Student: How does a nanobody grip a surface where greasy side chains lie among acidic ones? That is the problem at this site on bacterial ferrous iron transport protein A.

The target: MSDQCHLACSLLELSPGQEGVVDTLEVEPEDNGRLLRLGLTPGRRITLMRKGHGCIISTAGARIAIDERLAAKIYIVREEEIRQ

The starting nanobody: QVQLVESGGGLVQAGGSLRLSCAASGRISSILAMGWFRQAPGKERDIVAAIYRNIGIPYYADSVKGRFTISRDNAKNTVYLQMNSLKPEDTAVYYCNARVRSEDGLRPYDSWGQGTQVTVSS

This is the structural model for those sequences.
Amino acid sequence: MSDQCHLACSLLELSPGQEGVVDTLEVEPEDNGRLLRLGLTPGRRITLMRKGHGCIISTAGARIAIDERLAAKIYIVREEEIRQ
Amino acid sequence: QVQLVESGGGLVQAGGSLRLSCAASGRISSILAMGWFRQAPGKERDIVAAIYRNIGIPYYADSVKGRFTISRDNAKNTVYLQMNSLKPEDTAVYYCNARVRSEDGLRPYDSWGQGTQVTVSS
């Protein structure tokens, strides 16, 4: 494991190209509803496409821009931790 | 703050079994995931198994799959690692880890136990 994130990494802690599954969203109710409508719920598979101040993820063939504030509070189980 | 206390390590012969326990205390509701890591002398600390808040399938490293089982007792805030069919290669210090959301809601942090030695003799 690296000296960065060991378990339950946020979107901001991933590197472009990494995949995983959404586990936990620790966001305000207003934001949670918006993310739900975009299909970002526990169990959803995502790929981090690009990172800057926020990030662009790919899910179900769609690309979604997520600002830095929200990306820091969306926690992912990485693909290497899932495939067995 | 989250404190983790491991127990259950020891010396065992190859083919034997041990059960490790990791009792969590403090800000339990802030724990996002828990897992076991191990570090043999001269090697890096490697993940062994993990259990997550919402995803129901635990993770296992290939080297332990089928031999080790991670489980959680929410009433006791304790995570267990049942280690069966132990091999000399499993000899290491085993660390419990929790990924914890900070009080200010910003960057989460890792909480680690002090470690428990597991030694498997041939």
């Amino acid at each position: 494991m690296s000296d960065q994130c060991h378990l339950a990494c946020s979107l901001l802690e991933l590197s472009p190209g990494q995949e995983g599954v959404v586990d936990t969203l620790e966001v305000e109710p207003e934001d949670n509803g918006r993310l739900l409508r975009l299909g970002l719920t526990p169990g959803r598979r995502i790929t981090l496409m690009r990172k800057g101040h926020g990030c662009i993820i790919s899910t179900a063939g769609a690309r979604i821009a997520i600002d830095e504030r929200l990306a820091a509070k969306i926690y992912i189980v990485r693909e290497e931790e899932i495939r067995q | 703050q989250v404190q983790l206390v491991e127990s259950g390590g020891g010396l065992v012969q190859a083919g034997g079994s041990l059960r490790l326990s990791c009792a969590a205390s403090g800000r339990i509701s802030s724990i996002l995931a828990m897992g076991w890591f191990r570090q043999a002398p001269g090697k890096e600390r490697d993940i062994v198994a993990a259990i997550y808040r919402n995803i129901g399938i635990p993770y296992y490293a290939d080297s332990v799959k089928g031999r080790f089982t991670i489980s959680r007792d929410n009433a006791k805030n304790t995570v267990y690692l049942q280690m069966n069919s132990l091999k000399p290669e499993d000899t290491a210090v085993y660390y419990c880890n929790a990924r914890v959301r900070s009080e200010d809601g910003l960057r989460p942090y890792d909480s680690w136990g002090q470690g428990t030695q597991v030694t498997v003799s041939s």

Tutor: Burying hydrocarbon is favorable, but burying an unpaired charge is costly. Here, both the structures and the effects of swaps on binding are computed, not measured. Numbering runs sequentially along each chain, not by an antibody scheme. Every swap is in the binder, and each variant is compared with the reference, the best design so far.

Student: Do I55R and R99N together make the binder less effective?

Tutor: Yes, far less effective, by prediction. In CDR2, I55 lies against target V21, D23 and V77. In CDR3, R99 touches target L7 and A8 and forms a salt bridge with E13. The variant cannot be placed reliably, and neither swap can be blamed alone.

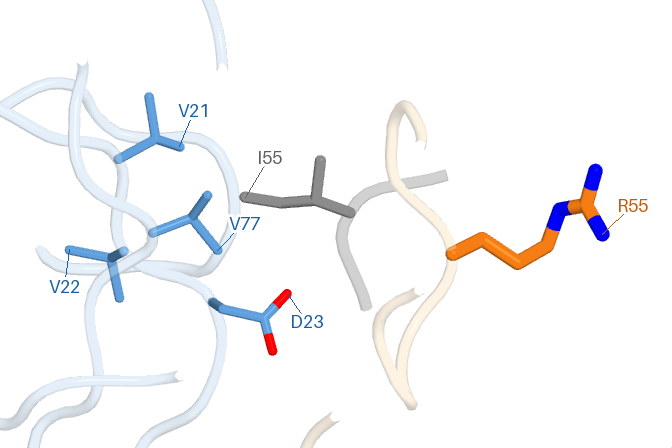
I55R, with the variant laid onto the earlier pose near target V21, D23 and V77, showing the old side chain gray, the new orange and target residues blue. Dashes in these pictures mark polar contacts in a single prediction; the text counts only contacts that most of the models share.

Student: Does I55E alone hurt binding?

Tutor: Yes, predicted binding falls, and again the pose is uncertain. Glutamate probably suits neither the target's valines nor its acidic D23.

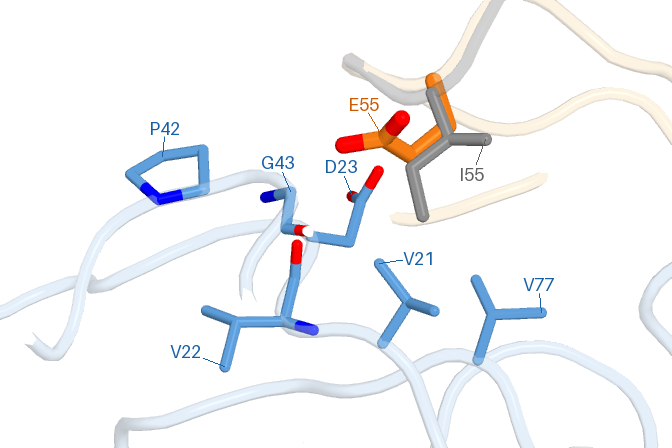
I55E near target V21, D23 and V77.

Student: Is R53Y bad news?

Tutor: Yes, modelled binding suffers. R53 in CDR2 rests against target T24 and pairs with E26, whereas tyrosine finds no lasting partner. Neighboring N54 also loses hydrogen bonds to target D23 and T24. The positive charge seems useful here.

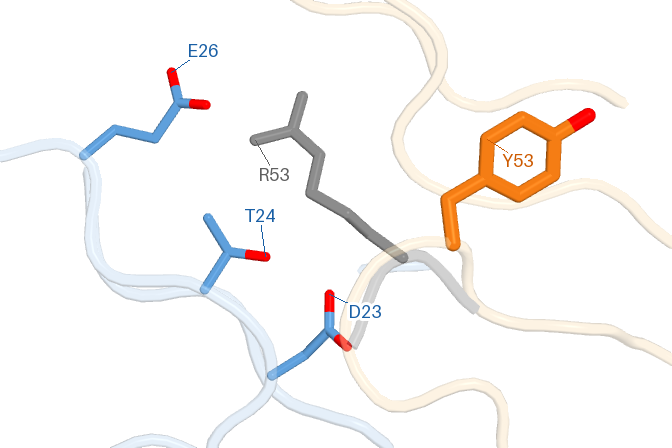
R53Y beside target D23, T24 and E26.

Student: What consequence does R107L have?

Tutor: Predicted binding becomes stronger. This CDR3 arginine has no consistent contact, but leucine settles against target L12 and E13, plausibly burying more hydrocarbon. The variant becomes the reference.

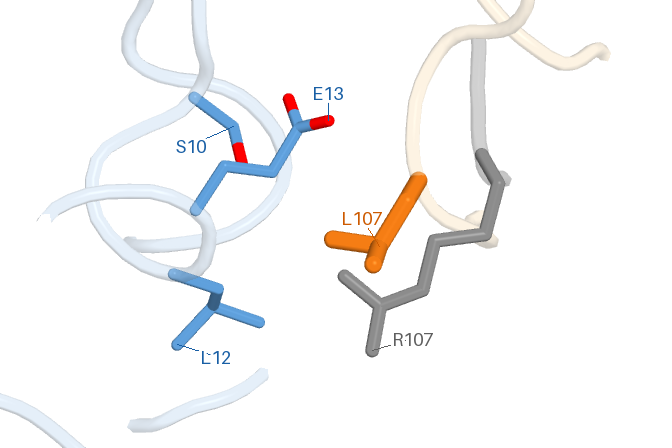
R107L near target S10, L12 and E13.

Student: Do L32Q and L107I make it less effective?

Tutor: Yes, less effective in the model. L32 in CDR1 leans on target Y75. Glutamine keeps that contact, reaches E26 and hydrogen-bonds to T24, while I107 still meets target L12 and E13. These contacts don't explain the decline, and either swap could be responsible.

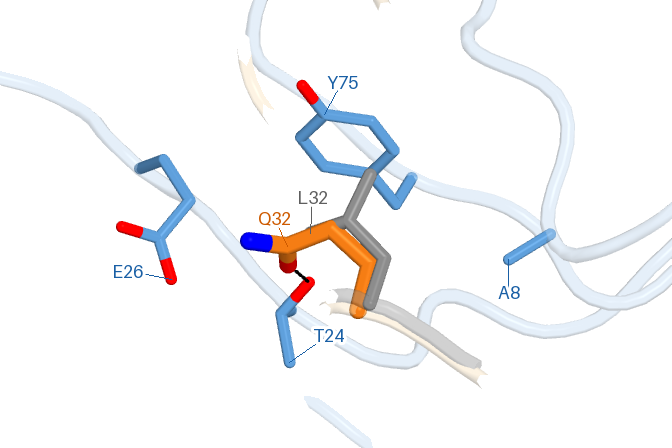
L32Q among target T24, E26 and Y75.

Student: Does Y52F hurt?

Tutor: No, it is predicted to help. Removing the hydroxyl in CDR2 sacrifices a hydrogen bond to target E81, but the ring keeps V77 and adds L7. A purely nonpolar ring seems to suit those greasy neighbors. The reference now carries R107L and Y52F.

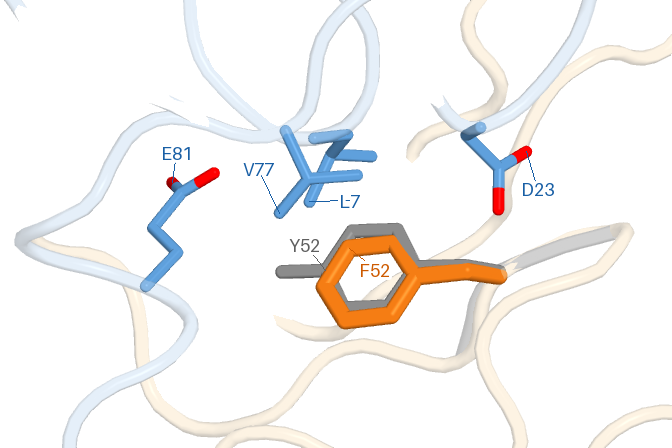
Y52F with target L7, V77 and E81.

Student: Is I55K bad news?

Tutor: Yes, predicted binding suffers badly. The backbone hydrogen bond to target D23 survives, but packing against V21, D23 and V77 disappears. A nearby acid apparently doesn't make this a good place for a positive charge.

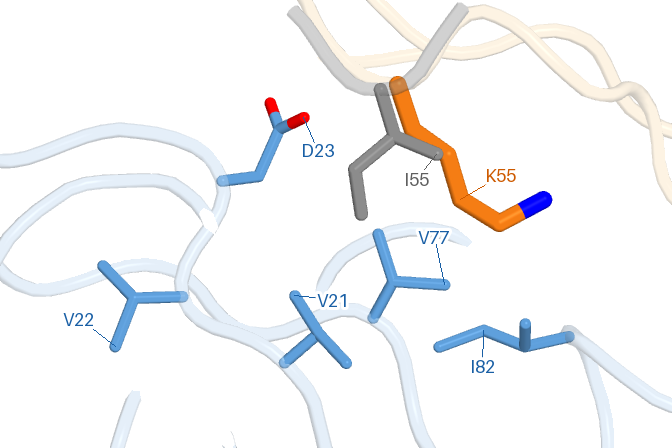
I55K near target V21, D23 and V77.

Student: What follows from L107R, restoring the original residue?

Tutor: Computed binding becomes weaker. Arginine touches target E13 without forming a salt bridge, and it gives up L12. That supports the idea that covering L12 matters.

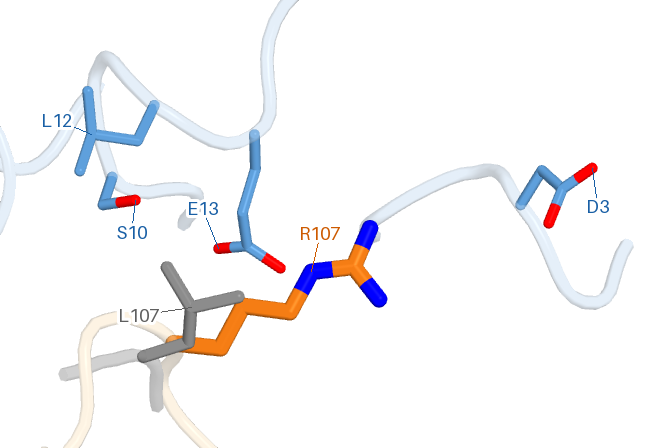
L107R near target L12 and E13.

Student: Does L32N make the binder less effective?

Tutor: Yes, far less effective, the prediction says. Asparagine still touches target Y75, but elsewhere F52 loses target L7 and L106 loses target L12. Both variants with an amide at 32 fare worse, suggesting that Y75 prefers a hydrophobic partner, though the glutamine comes with another swap.

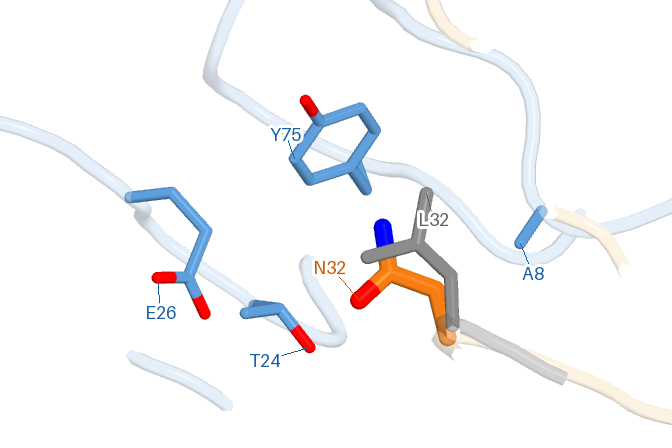
L32N near target T24, E26 and Y75.

Student: Does L106R hurt?

Tutor: Yes, it hurts modelled binding. L106 in CDR3 nestles against target L12, E68 and A72, all in helices. Arginine holds none of them, despite E68's opposite charge. Nonpolar fit seems to matter more here.

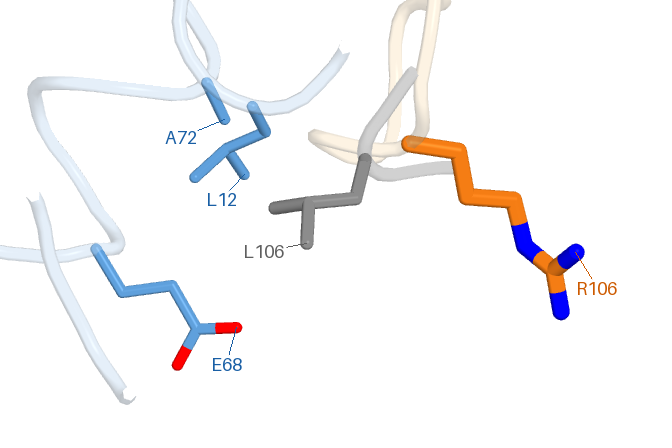
L106R by target L12, E68 and A72.

Student: Are N54S and G56E bad news?

Tutor: No, good news: predicted binding rises. S54 keeps asparagine's contacts with target D23 but drops the hydrogen bond to T24, while position 56 stays unengaged. R53 gains a backbone hydrogen bond to target D23, and R99 gains packing against target A8. CDR2 may sit better, but neither swap earns the credit alone. Both join the reference.

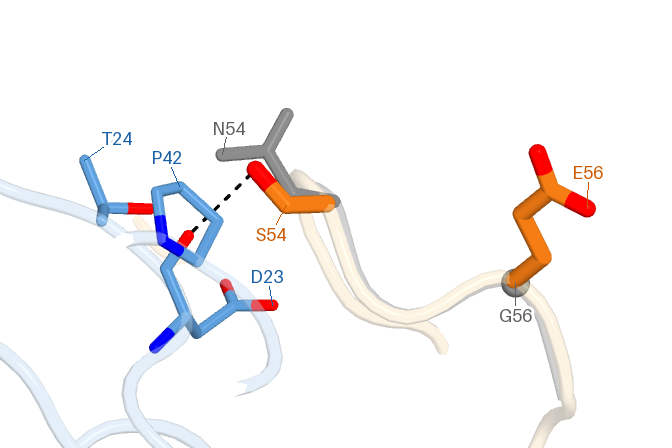
N54S and G56E near target D23, T24 and P42.

Student: What does F52N do?

Tutor: Predicted binding weakens. Asparagine keeps target V77 and hydrogen-bonds to the backbone of H6 and A8, but loses L7. As with tyrosine, hydrogen bonding here seems worth less than covering that leucine.

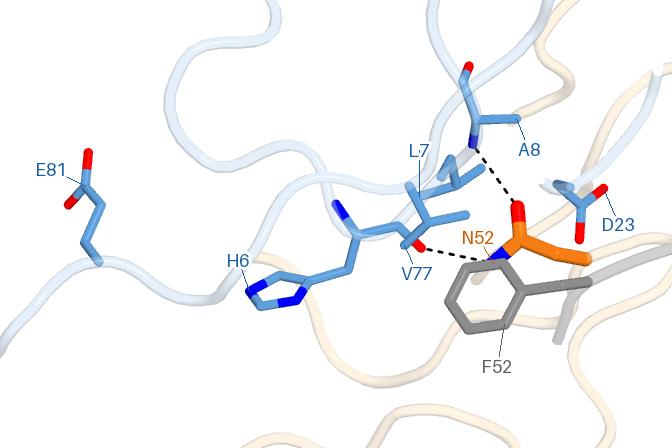
F52N among target H6, L7, A8 and V77.

Student: Does P108F make it less effective?

Tutor: Yes, much less effective by computation. P108 fits against target S10, E13 and Y75, and with phenylalanine no dependable pose emerges. The ring may be too bulky, or proline's rigidity may shape CDR3.

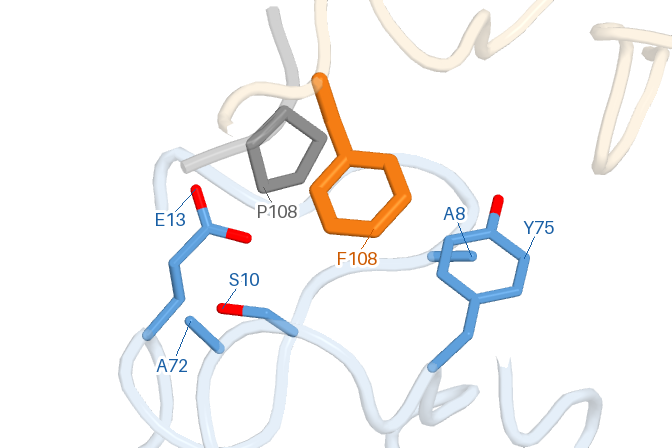
P108F near target S10, E13 and Y75.

Student: Does S29R hurt?

Tutor: No, predicted binding is essentially unchanged. This CDR1 serine only grazes target E26, and arginine makes no lasting contact, so there seems little to gain or lose. The reference keeps serine.

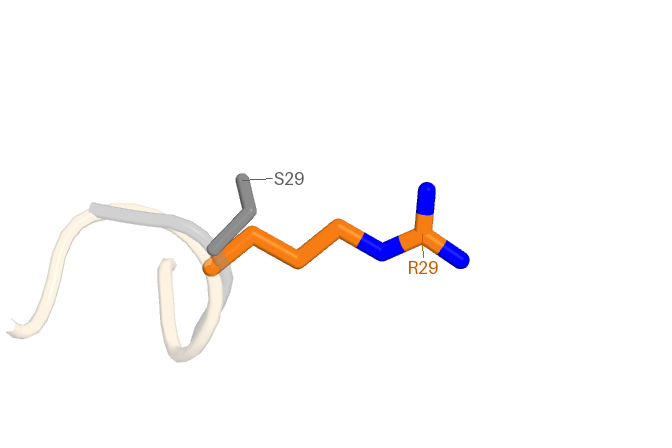
S29R, with no target residue close enough to draw.

Student: Is G105F bad news?

Tutor: No, the prediction is about neutral. Glycine and phenylalanine alike merely brush target K73, so the ring probably buries little extra surface. The reference keeps its CDR3 glycine.

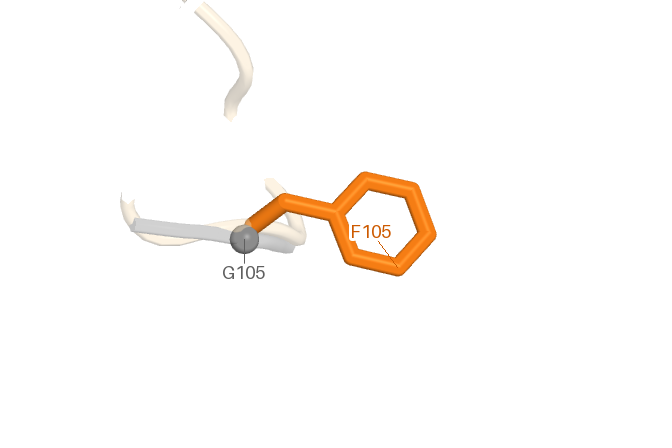
G105F, with no target residue within drawing range.

Student: What consequence does I55Y have?

Tutor: Modelled binding becomes much weaker. Tyrosine keeps target V21 and V77 and reaches I82, but no longer lies against D23, and R53 loses its backbone hydrogen bond to that aspartate. Given the charged replacements too, I infer that this spot needs both isoleucine's greasiness and its compact shape.

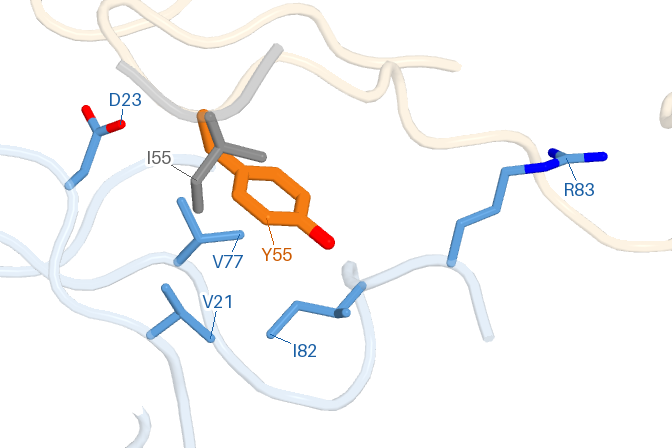
I55Y among target V21, D23, V77 and I82.

Student: Do G35D and G105N make it less effective?

Tutor: Yes, far less effective in the prediction, with no trustworthy pose. G35, at the end of CDR1, lightly contacts target L7, and G105 skims target K73. Since 105 tolerates phenylalanine, I suspect the charge placed near L7, but the swaps aren't separated.

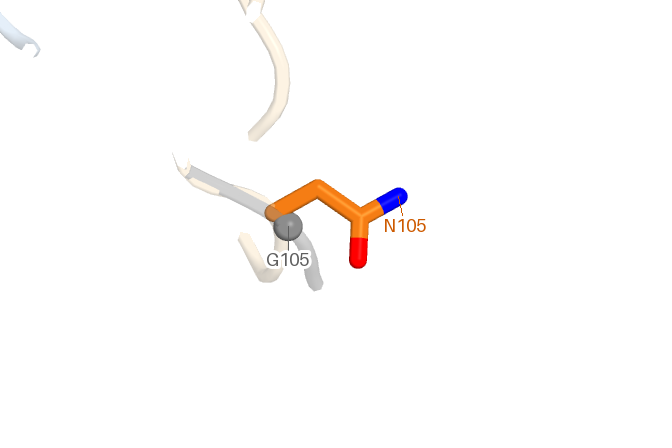
G105N, with no target residue near enough to show.

Student: Which design is best overall?

Tutor: The one carrying Y52F, N54S, G56E and R107L. Its interface is confidently modelled, and it is predicted to bind far better than the starting nanobody.

Its sequence: QVQLVESGGGLVQAGGSLRLSCAASGRISSILAMGWFRQAPGKERDIVAAIFRSIEIPYYADSVKGRFTISRDNAKNTVYLQMNSLKPEDTAVYYCNARVRSEDGLLPYDSWGQGTQVTVSS

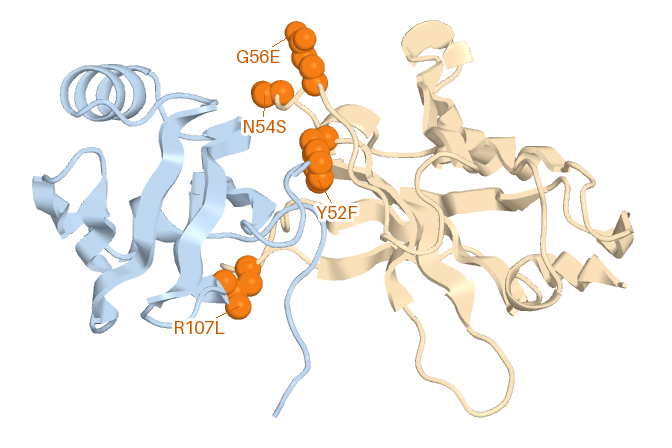
The final complex, with the target pale blue, the binder pale orange and the changed side chains as orange spheres.

Student: So what does this target want from a binder?

Tutor: The predictions favor well-fitted nonpolar side chains at the core: F52 over target L7 and V77, I55 against target V21 and V77, L32 on target Y75, and L106 and L107 around target L12, with P108 kept beside them.

They also favor keeping R53 paired with target E26, and CDR2's hydrogen bonds to target D23, with S54 and E56 supported only as a pair. The salt bridges from R99 to target E13 and R101 to target E26 remain, though neither is tested alone.

They disfavor charge at 55, 106 and 107, asparagine at 32 and 52, and aromatic bulk at 53, 55 and 108. Arginine at 29 and phenylalanine at 105 add nothing evident. Although the site is acidic, a positive charge appears to pay only where it actually forms a salt bridge without displacing good nonpolar packing.